Fitting an antibody to an acidic patch on a PqqD family chaperone

A surface crowded with carboxylates poses a difficult chemical problem. Acidic side chains are well solvated in water, and a binder that covers them must compensate for the water it displaces while also fitting the nonpolar groups between them. Our target, a bacterial lasso peptide biosynthesis PqqD family chaperone, presents such a surface to an antibody Fv. All structures and outcomes here are computational predictions, and none has been tested in the laboratory.

Target sequence: MTRKLAIYQASNVVAVKDQVSSDLEGESVILHLKSGTYYGLNDVGASIWNLIQEPKKVSELREAILEEYEVEPEQCEREILELLQQLAAKELIEVKNEAVV

Starting design: VH: QVQLVQSGAEVKKPGASVKVSCKASGYTFTDQAIHWVRQAPGQGLEWMGRIIPSINHIKYAPRLQDRVTMTRDTSTSTVYMELSSLRSEDTAVYYCARSPPRRGGTLDYWGQGTTVTVSS VL: DVVMTQSPLSLPVTLGQPASISCKSSQSLLNFYGYISLNWFQQRPGQSPRRLIYEISKRDSGVPDRFSGSGSGTDFTLKISRVEAEDVGVYYCMQKLNGRITFGQGTRLEIK

In silico complex, binder last:
Amino acid sequence: MTRKLAIYQASNVVAVKDQVSSDLEGESVILHLKSGTYYGLNDVGASIWNLIQEPKKVSELREAILEEYEVEPEQCEREILELLQQLAAKELIEVKNEAVV
Amino acid sequence: QVQLVQSGAEVKKPGASVKVSCKASGYTFTDQAIHWVRQAPGQGLEWMGRIIPSINHIKYAPRLQDRVTMTRDTSTSTVYMELSSLRSEDTAVYYCARSPPRRGGTLDYWGQGTTVTVSS
Amino acid sequence: DVVMTQSPLSLPVTLGQPASISCKSSQSLLNFYGYISLNWFQQRPGQSPRRLIYEISKRDSGVPDRFSGSGSGTDFTLKISRVEAEDVGVYYCMQKLNGRITFGQGTRLEIK
């Protein structure tokens, strides 16, 4: 899947059910059960992955990462969206966008 | 003006639990973490953990994770720290402290402290 | 866990003279983004801790300019250029890495 998904600060993201994951020294290893493929996440990616085991808004992920790491807010936002795009492309997360009221 | 106001002193027996409150005012409570730090008499500072109230995201110090519980009530801008199975070595002053707005570092405002005494 | 080691633990100083407190970490404090969260706190007798310095060298509002922080890698220093009577207390360094915090043991500054 090469197309970018629309992911916004108000988007909700959650890890798919068809995976098993384990933490190793602050990193995560994910087995995608349907494909049988392994994926690795560094410590920041692992933090995000652990947060989205329950549905979270992208803005909530940003606030958690900004609290845990010294980082410029713009860099944080950019890198979270890049990771979420990668996870969505690998079918590891579900993204739900709410209608504008 | 930022304020963190904590509940009053507690005297407890070994094996009991204690729940300390920290009420925040003067800033947007939900987006900024509240940390808990304790100090035994004549000793240094020990970080216990923190909660991010908006998402109820909690990280505990590994040494205490089996005995500490942090909760929040966003309607009253209050966080709570509960320590169970108390021992005499848990006698300490317990502080809450805030993470400031972005790029302001951490633990910029502290509560007044709550003395918890555990005695047989 | 990251261990923060302060020296000296007891620091008697003559009024008006400089003071220097060392803080060493057991591992690099660089986070994934290349930043270091190293902070200094002052605790006067009977008071809550007060932050003096954050991000190694950034002085908080209202902190006198006689306080300065420096360091890199694993070695950090708090300096007081001219010690005043009001500076009596215990000084702590503190690190944050991957959302976890540890403090140094504290350095007790006293006027001799």

Numbering runs sequentially along each chain, without an antibody numbering scheme. Binder residues are labelled heavy or light, and residues without a chain label belong to the target.

At the start, the heavy chain lies mainly against helical residues, including L51, E60, E63, A64, E67 and E68. The light chain meets the loop from Y69 to V71, along with N42, V44, Q75 and E79. Each variant makes one substitution in the running best, initially the starting design, and is compared with it.

We begin with F to S at position 32 of the light chain, in CDR-L1, which is predicted to be tolerated. The phenylalanine rests against N42 and V44, whereas serine hydrogen bonds to D43. Next door, light Y33 loses its hydrogen bond to E79. The gain and the losses seem to cancel, and the starting design stays.

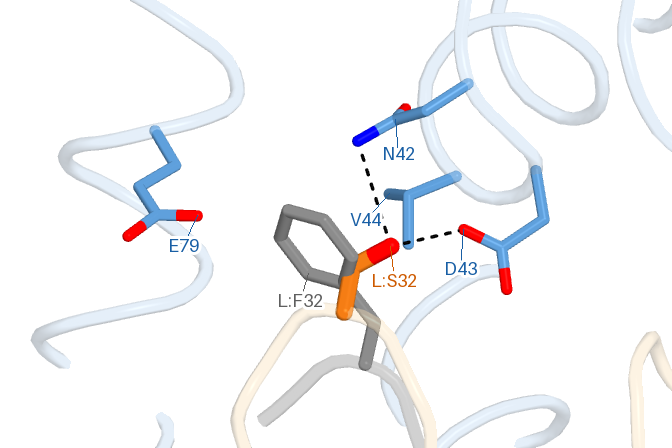
Light F to S at position 32 near N42, D43, V44 and E79, with the old side chain gray, the new one orange and target residues blue. The close-ups each come from a single predicted structure, whose polar contacts are dashed; only those that persist from model to model count as bonds in the text.

In heavy CDR-H2, I to H at position 55 makes little predicted difference. Histidine keeps the isoleucine's contact with E60 and adds a hydrogen bond to E63, as does heavy S54. However, the salt bridge from heavy R50 to E68 and the hydrogen bond from heavy S99 to E67 disappear, which may offset the local gain. The substitution is not kept.

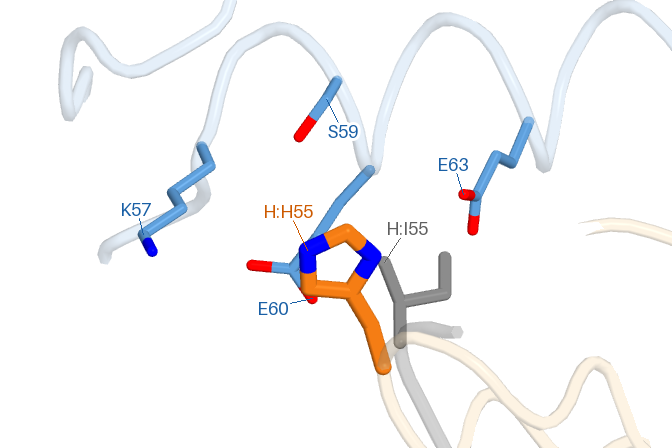
Heavy I to H at position 55, with the old binder laid onto the new pose, near K57, S59, E60 and E63.

N to R at position 98 of the light chain, in CDR-L3, is predicted to be neutral. Asparagine only grazes D43, E68 and Y69, while arginine reaches G26 and forms a salt bridge with D43. The contacts alone do not explain why this brings no benefit, and asparagine stays.

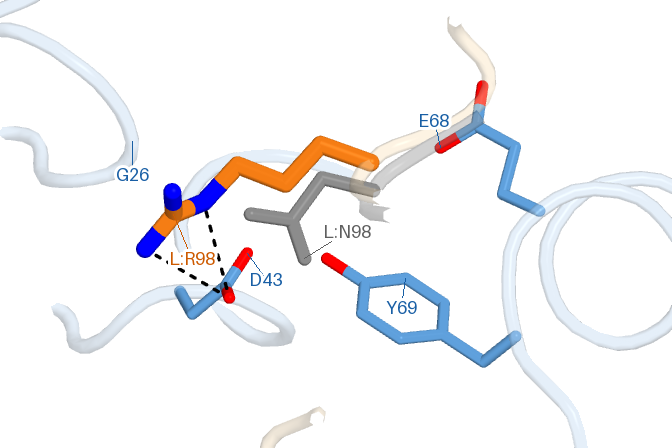
Light N to R at position 98, with G26, D43, E68 and Y69.

F to R at position 32 of the light chain is predicted to stabilize the complex. The ring's contacts with N42 and V44 give way to a salt bridge with D43, a helical residue whose carboxylate suits the positive guanidinium group. Elsewhere, light Y35 gains contact with E72 and heavy I55 with K56, while light S37 loses its hydrogen bond to E70. The new charge pair is the likeliest source of the gain, and this variant becomes the running best.

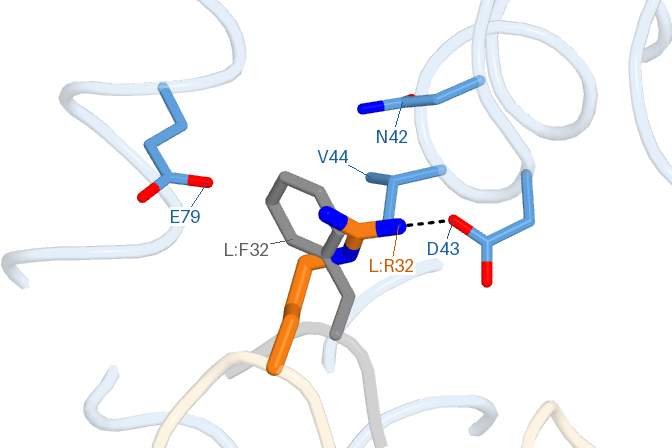
Light F to R at position 32, with N42, D43, V44 and E79.

Next, R to L at position 32 of the light chain is predicted to be damaging. Leucine cannot pair with D43 and only brushes N42 and V44. Although light Y33 gains contact with V44 and heavy R50 gains a salt bridge with E67, these apparently do not repay the loss. Arginine stays.

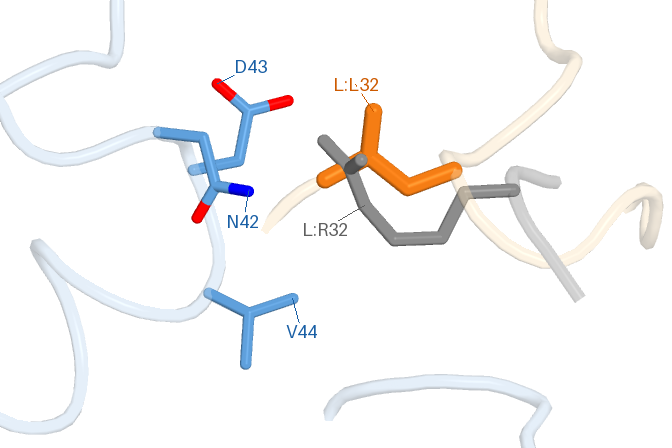
Light R to L at position 32, beside N42, D43 and V44.

In heavy CDR-H2, H to W at position 57 is predicted to be advantageous. Histidine touches L51, but the larger indole spreads across S47, L51, A64 and E68. Covering this partly nonpolar helical surface plausibly outweighs the hydrogen bonds lost between heavy H35 and E67 and between light Y33 and E79. Heavy W57 joins light R32 in the running best.

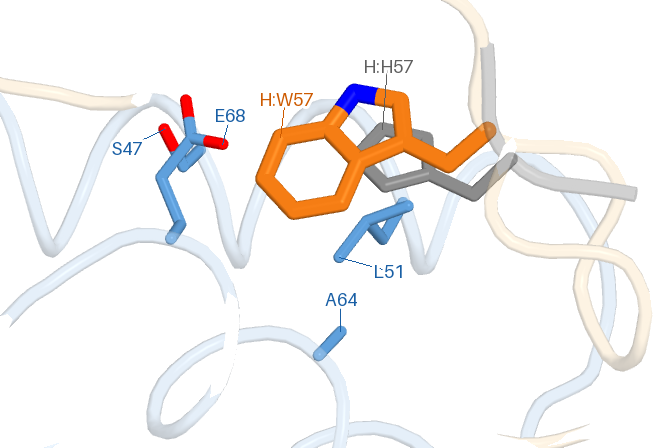
Heavy H to W at position 57, with S47, L51, A64 and E68.

With R to V at position 32 of the light chain, the complex is predicted to be destabilized. The short, branched valine makes only glancing contact with V44 and offers D43 no partner. Heavy I55 also loses touch with L51 and K56. The missing salt bridge is again the simplest explanation, and valine is set aside.

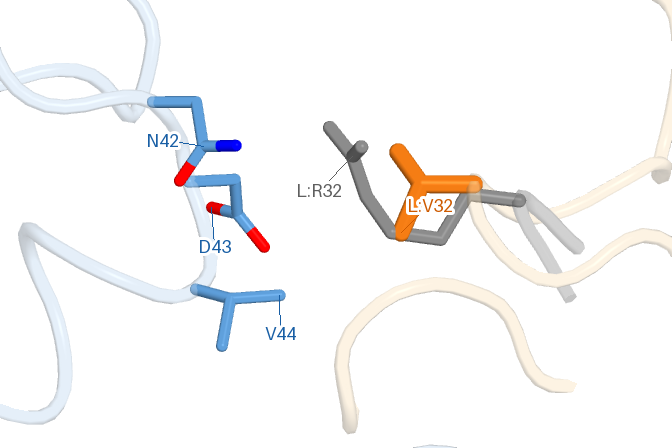
Light R to V at position 32, beside N42, D43 and V44.

Y to H at position 35, in light CDR-L1, is predicted to be tolerated. Tyrosine lies along E70, V71 and E72 and hydrogen bonds to E72, while the smaller histidine retains only the E70 contact. Light K96 settles against E70, and light N31 moves its hydrogen bond from the backbone of E70 to that of Y69. These adjustments may cushion the loss, but the running best keeps tyrosine.

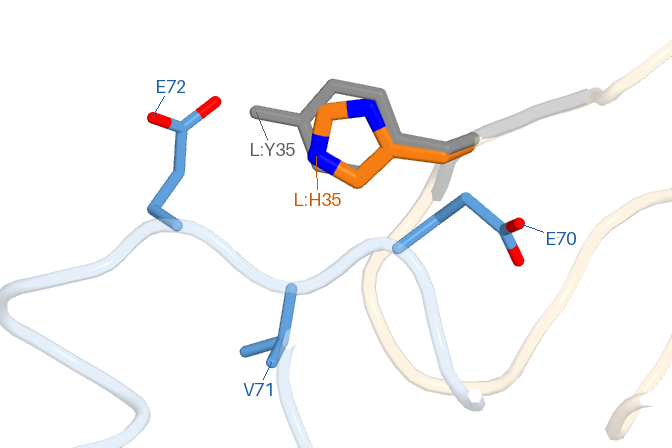
Light Y to H at position 35, with E70, V71 and E72.

In heavy CDR-H3, S to E at position 99 is predicted to destabilize the complex. The serine hydroxyl hydrogen bonds to E67. Glutamate still touches E67, but in its charged form it has no hydrogen to donate, and it brings a negative charge close to E70. Exchanging a hydrogen bond for repulsion probably accounts for the result, and serine stays.

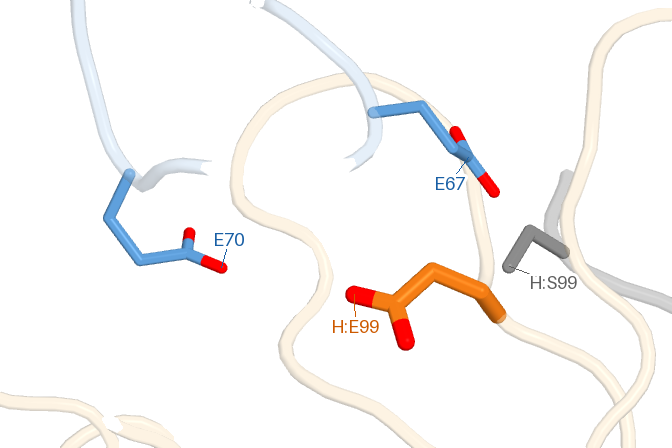
Heavy S to E at position 99, with E67 and E70.

Further along that heavy loop, R to Y at position 102 is predicted to be damaging. Arginine forms a salt bridge with E63 and leans on L66, although it also sits near the target's positive R62. Tyrosine finds no lasting contact. This suggests that the arginine's attractions outweigh the nearby repulsion, and it is retained.

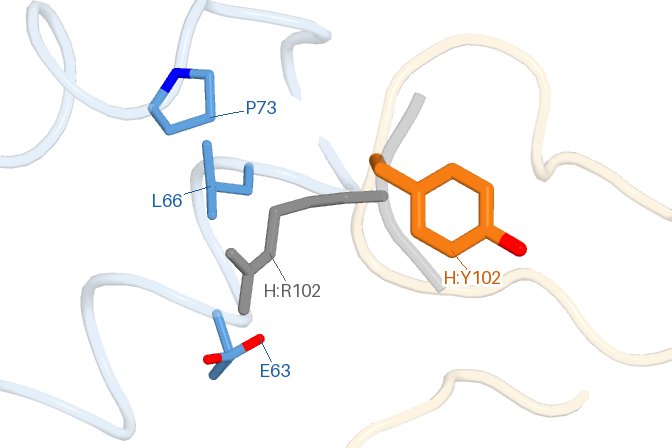
Heavy R to Y at position 102, with E63, L66 and P73.

R to N at position 50, in heavy CDR-H2, is predicted to destabilize the complex. The salt bridge with E68 is replaced by a hydrogen bond to E67, and heavy H35 also bonds to E67. Meanwhile, heavy W57 loses contact with S47 and A64, and heavy I55 with L51. Arginine, which stays, may therefore both balance a charge and help seat its neighbours.

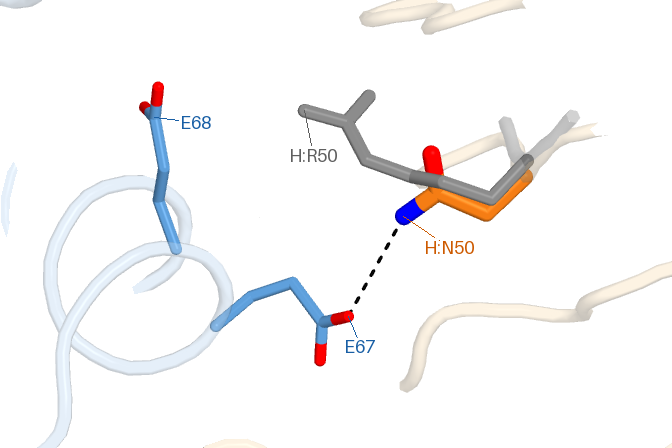
Heavy R to N at position 50, with E67 and E68.

Back on the light chain, R to Y at position 32 is predicted to be damaging. Tyrosine gives up the D43 salt bridge and merely skims E79, while light Y35 loses some contact with E72. A large side chain with a polar tip seems no substitute for a positive charge here, and the running best is unchanged.

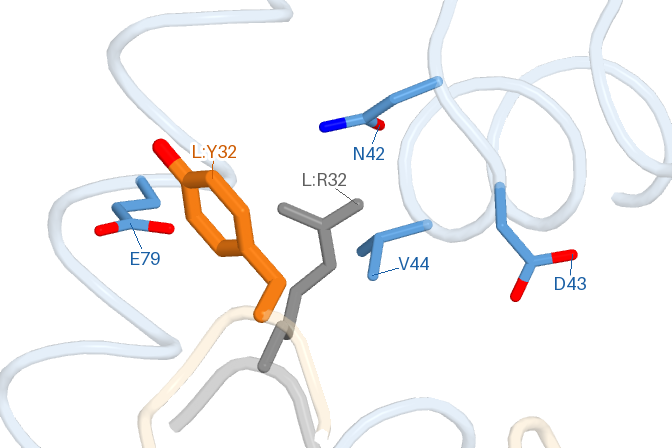
Light R to Y at position 32, with N42, D43, V44 and E79.

For R to S at position 32 of the light chain, the prediction is a less stable complex. In this background serine makes no steady contact with D43 or any other target residue, and the restored hydrogen bond from light Y33 to E79 appears insufficient compensation. Notice that serine matches phenylalanine earlier but falls short of arginine, which stays: a substitution is judged against what it replaces.

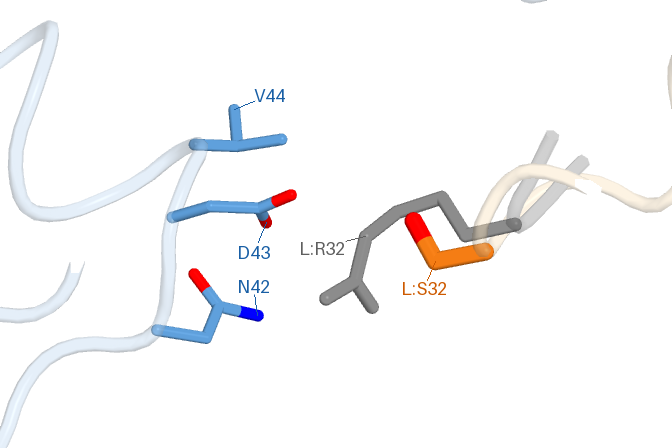
Light R to S at position 32, beside N42, D43 and V44.

In light CDR-L3, K to S at position 96 is predicted to be severely damaging. Lysine both hydrogen bonds to the backbone of E67 and forms a salt bridge with E70, spanning the passage from helix to loop. Serine scarcely reaches E68, and heavy S99 loses its hydrogen bond to E67 as well. The lysine's length and charge appear to anchor the middle of the interface, and it is kept.

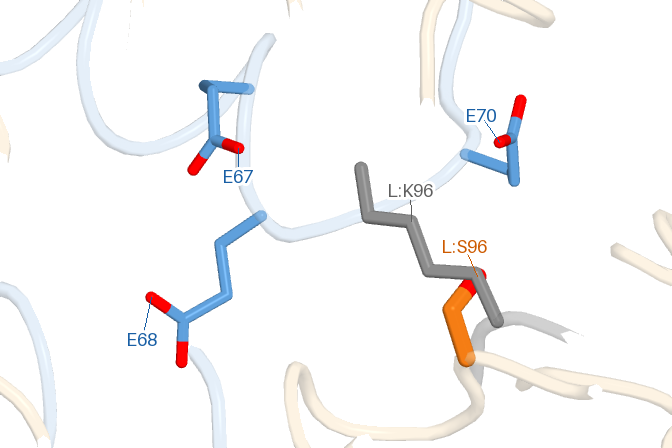
Light K to S at position 96, with E67, E68 and E70.

R to Y at position 50 of the heavy chain is predicted to destabilize the complex greatly. Tyrosine lies against E67 and hydrogen bonds to E68, but the salt bridge is gone. As with asparagine, heavy W57 loses S47 and A64, so neutral hydrogen bonding seems a poor replacement for arginine, which remains. The contacts do not clearly explain why tyrosine costs more than asparagine.

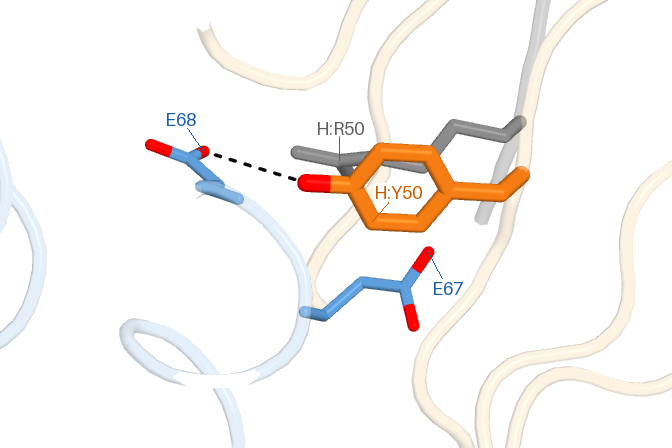
Heavy R to Y at position 50, with E67 and E68.

I to V at position 55 of the heavy chain is predicted to be advantageous. Valine is one carbon smaller yet touches the same residues, L51, K56 and E60. The visible difference lies nearby, where heavy W57 now also reaches I65. Perhaps the trimmed side chain lets the indole settle more closely against the helix. Valine is carried forward in the running best.

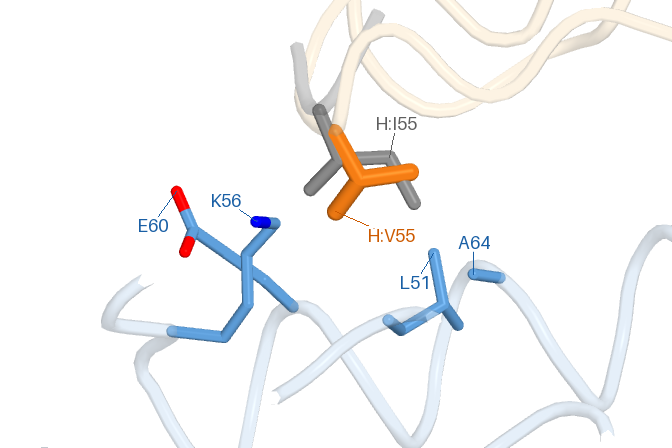
Heavy I to V at position 55, with L51, K56, E60 and A64.

In light CDR-L1, Y to L at position 33 is predicted to be highly damaging. The tyrosine rests against V44, V71 and Q75. Leucine instead lies along E70, V71 and E72, with a hydrogen bond between its backbone and that of E70. Light N31 and light Y35 lose their own hydrogen bonds to this target loop. The aromatic ring may hold CDR-L1 in register, and it stays.

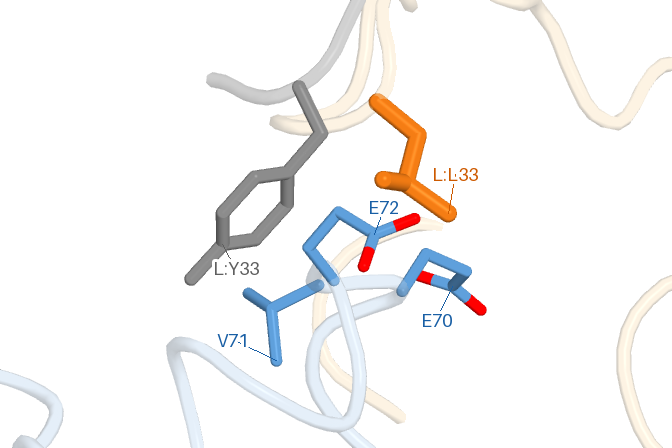
Light Y to L at position 33, with the old binder laid onto the new pose, near E70, V71 and E72.

S to Y at position 99 of the heavy chain brings a large predicted destabilization. The tyrosine hydroxyl bonds to E70 in place of the serine's partner E67, and heavy D31 loses contact with E63. Together with the glutamate variant, this suggests that the position needs a small donor directed at E67 and accommodates larger groups poorly. Serine is retained.

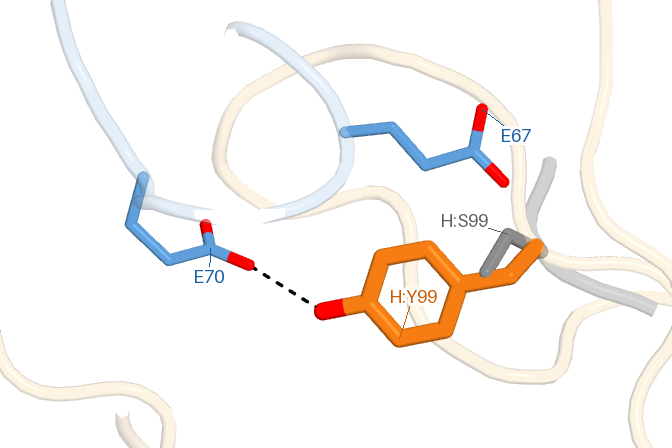
Heavy S to Y at position 99, with E67 and E70.

The best design overall carries F to R at position 32 of the light chain, with H to W at position 57 and I to V at position 55 of the heavy chain. Its complex is predicted to be far more stable than the starting one, and its interface is modelled with confidence.

Final design: VH: QVQLVQSGAEVKKPGASVKVSCKASGYTFTDQAIHWVRQAPGQGLEWMGRIIPSVNWIKYAPRLQDRVTMTRDTSTSTVYMELSSLRSEDTAVYYCARSPPRRGGTLDYWGQGTTVTVSS VL: DVVMTQSPLSLPVTLGQPASISCKSSQSLLNRYGYISLNWFQQRPGQSPRRLIYEISKRDSGVPDRFSGSGSGTDFTLKISRVEAEDVGVYYCMQKLNGRITFGQGTRLEIK

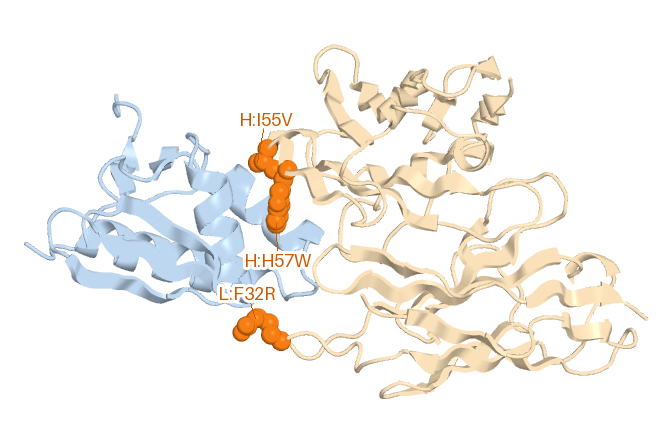
The whole final complex, with the target pale blue, the binder pale orange and side chains that differ from the start as orange spheres.

Against this target, the predictions favor long, positive side chains matched to particular acids: light R32 with D43, light K96 with E70, and heavy R50 with E68. Heavy K59 also pairs with E68 but is never varied. Arginine is preferred to tyrosine at heavy 102, although that residue is not among the final design's contacts. Placement matters, since another arginine at light 98 adds a salt bridge without a predicted gain.

Around these charges, the predictions favor a broad aromatic, tryptophan, at heavy 57 over L51, A64 and I65, a compact valine at heavy 55, and tyrosine at light 33 against V44, V71 and Q75. Heavy 99 is best served by a small hydroxyl facing E67, while light 35 accepts either tyrosine or histidine. The changes to avoid are neutral replacements for the paired arginines and lysine, an acidic or bulky group at heavy 99, and loss of the ring at light 33.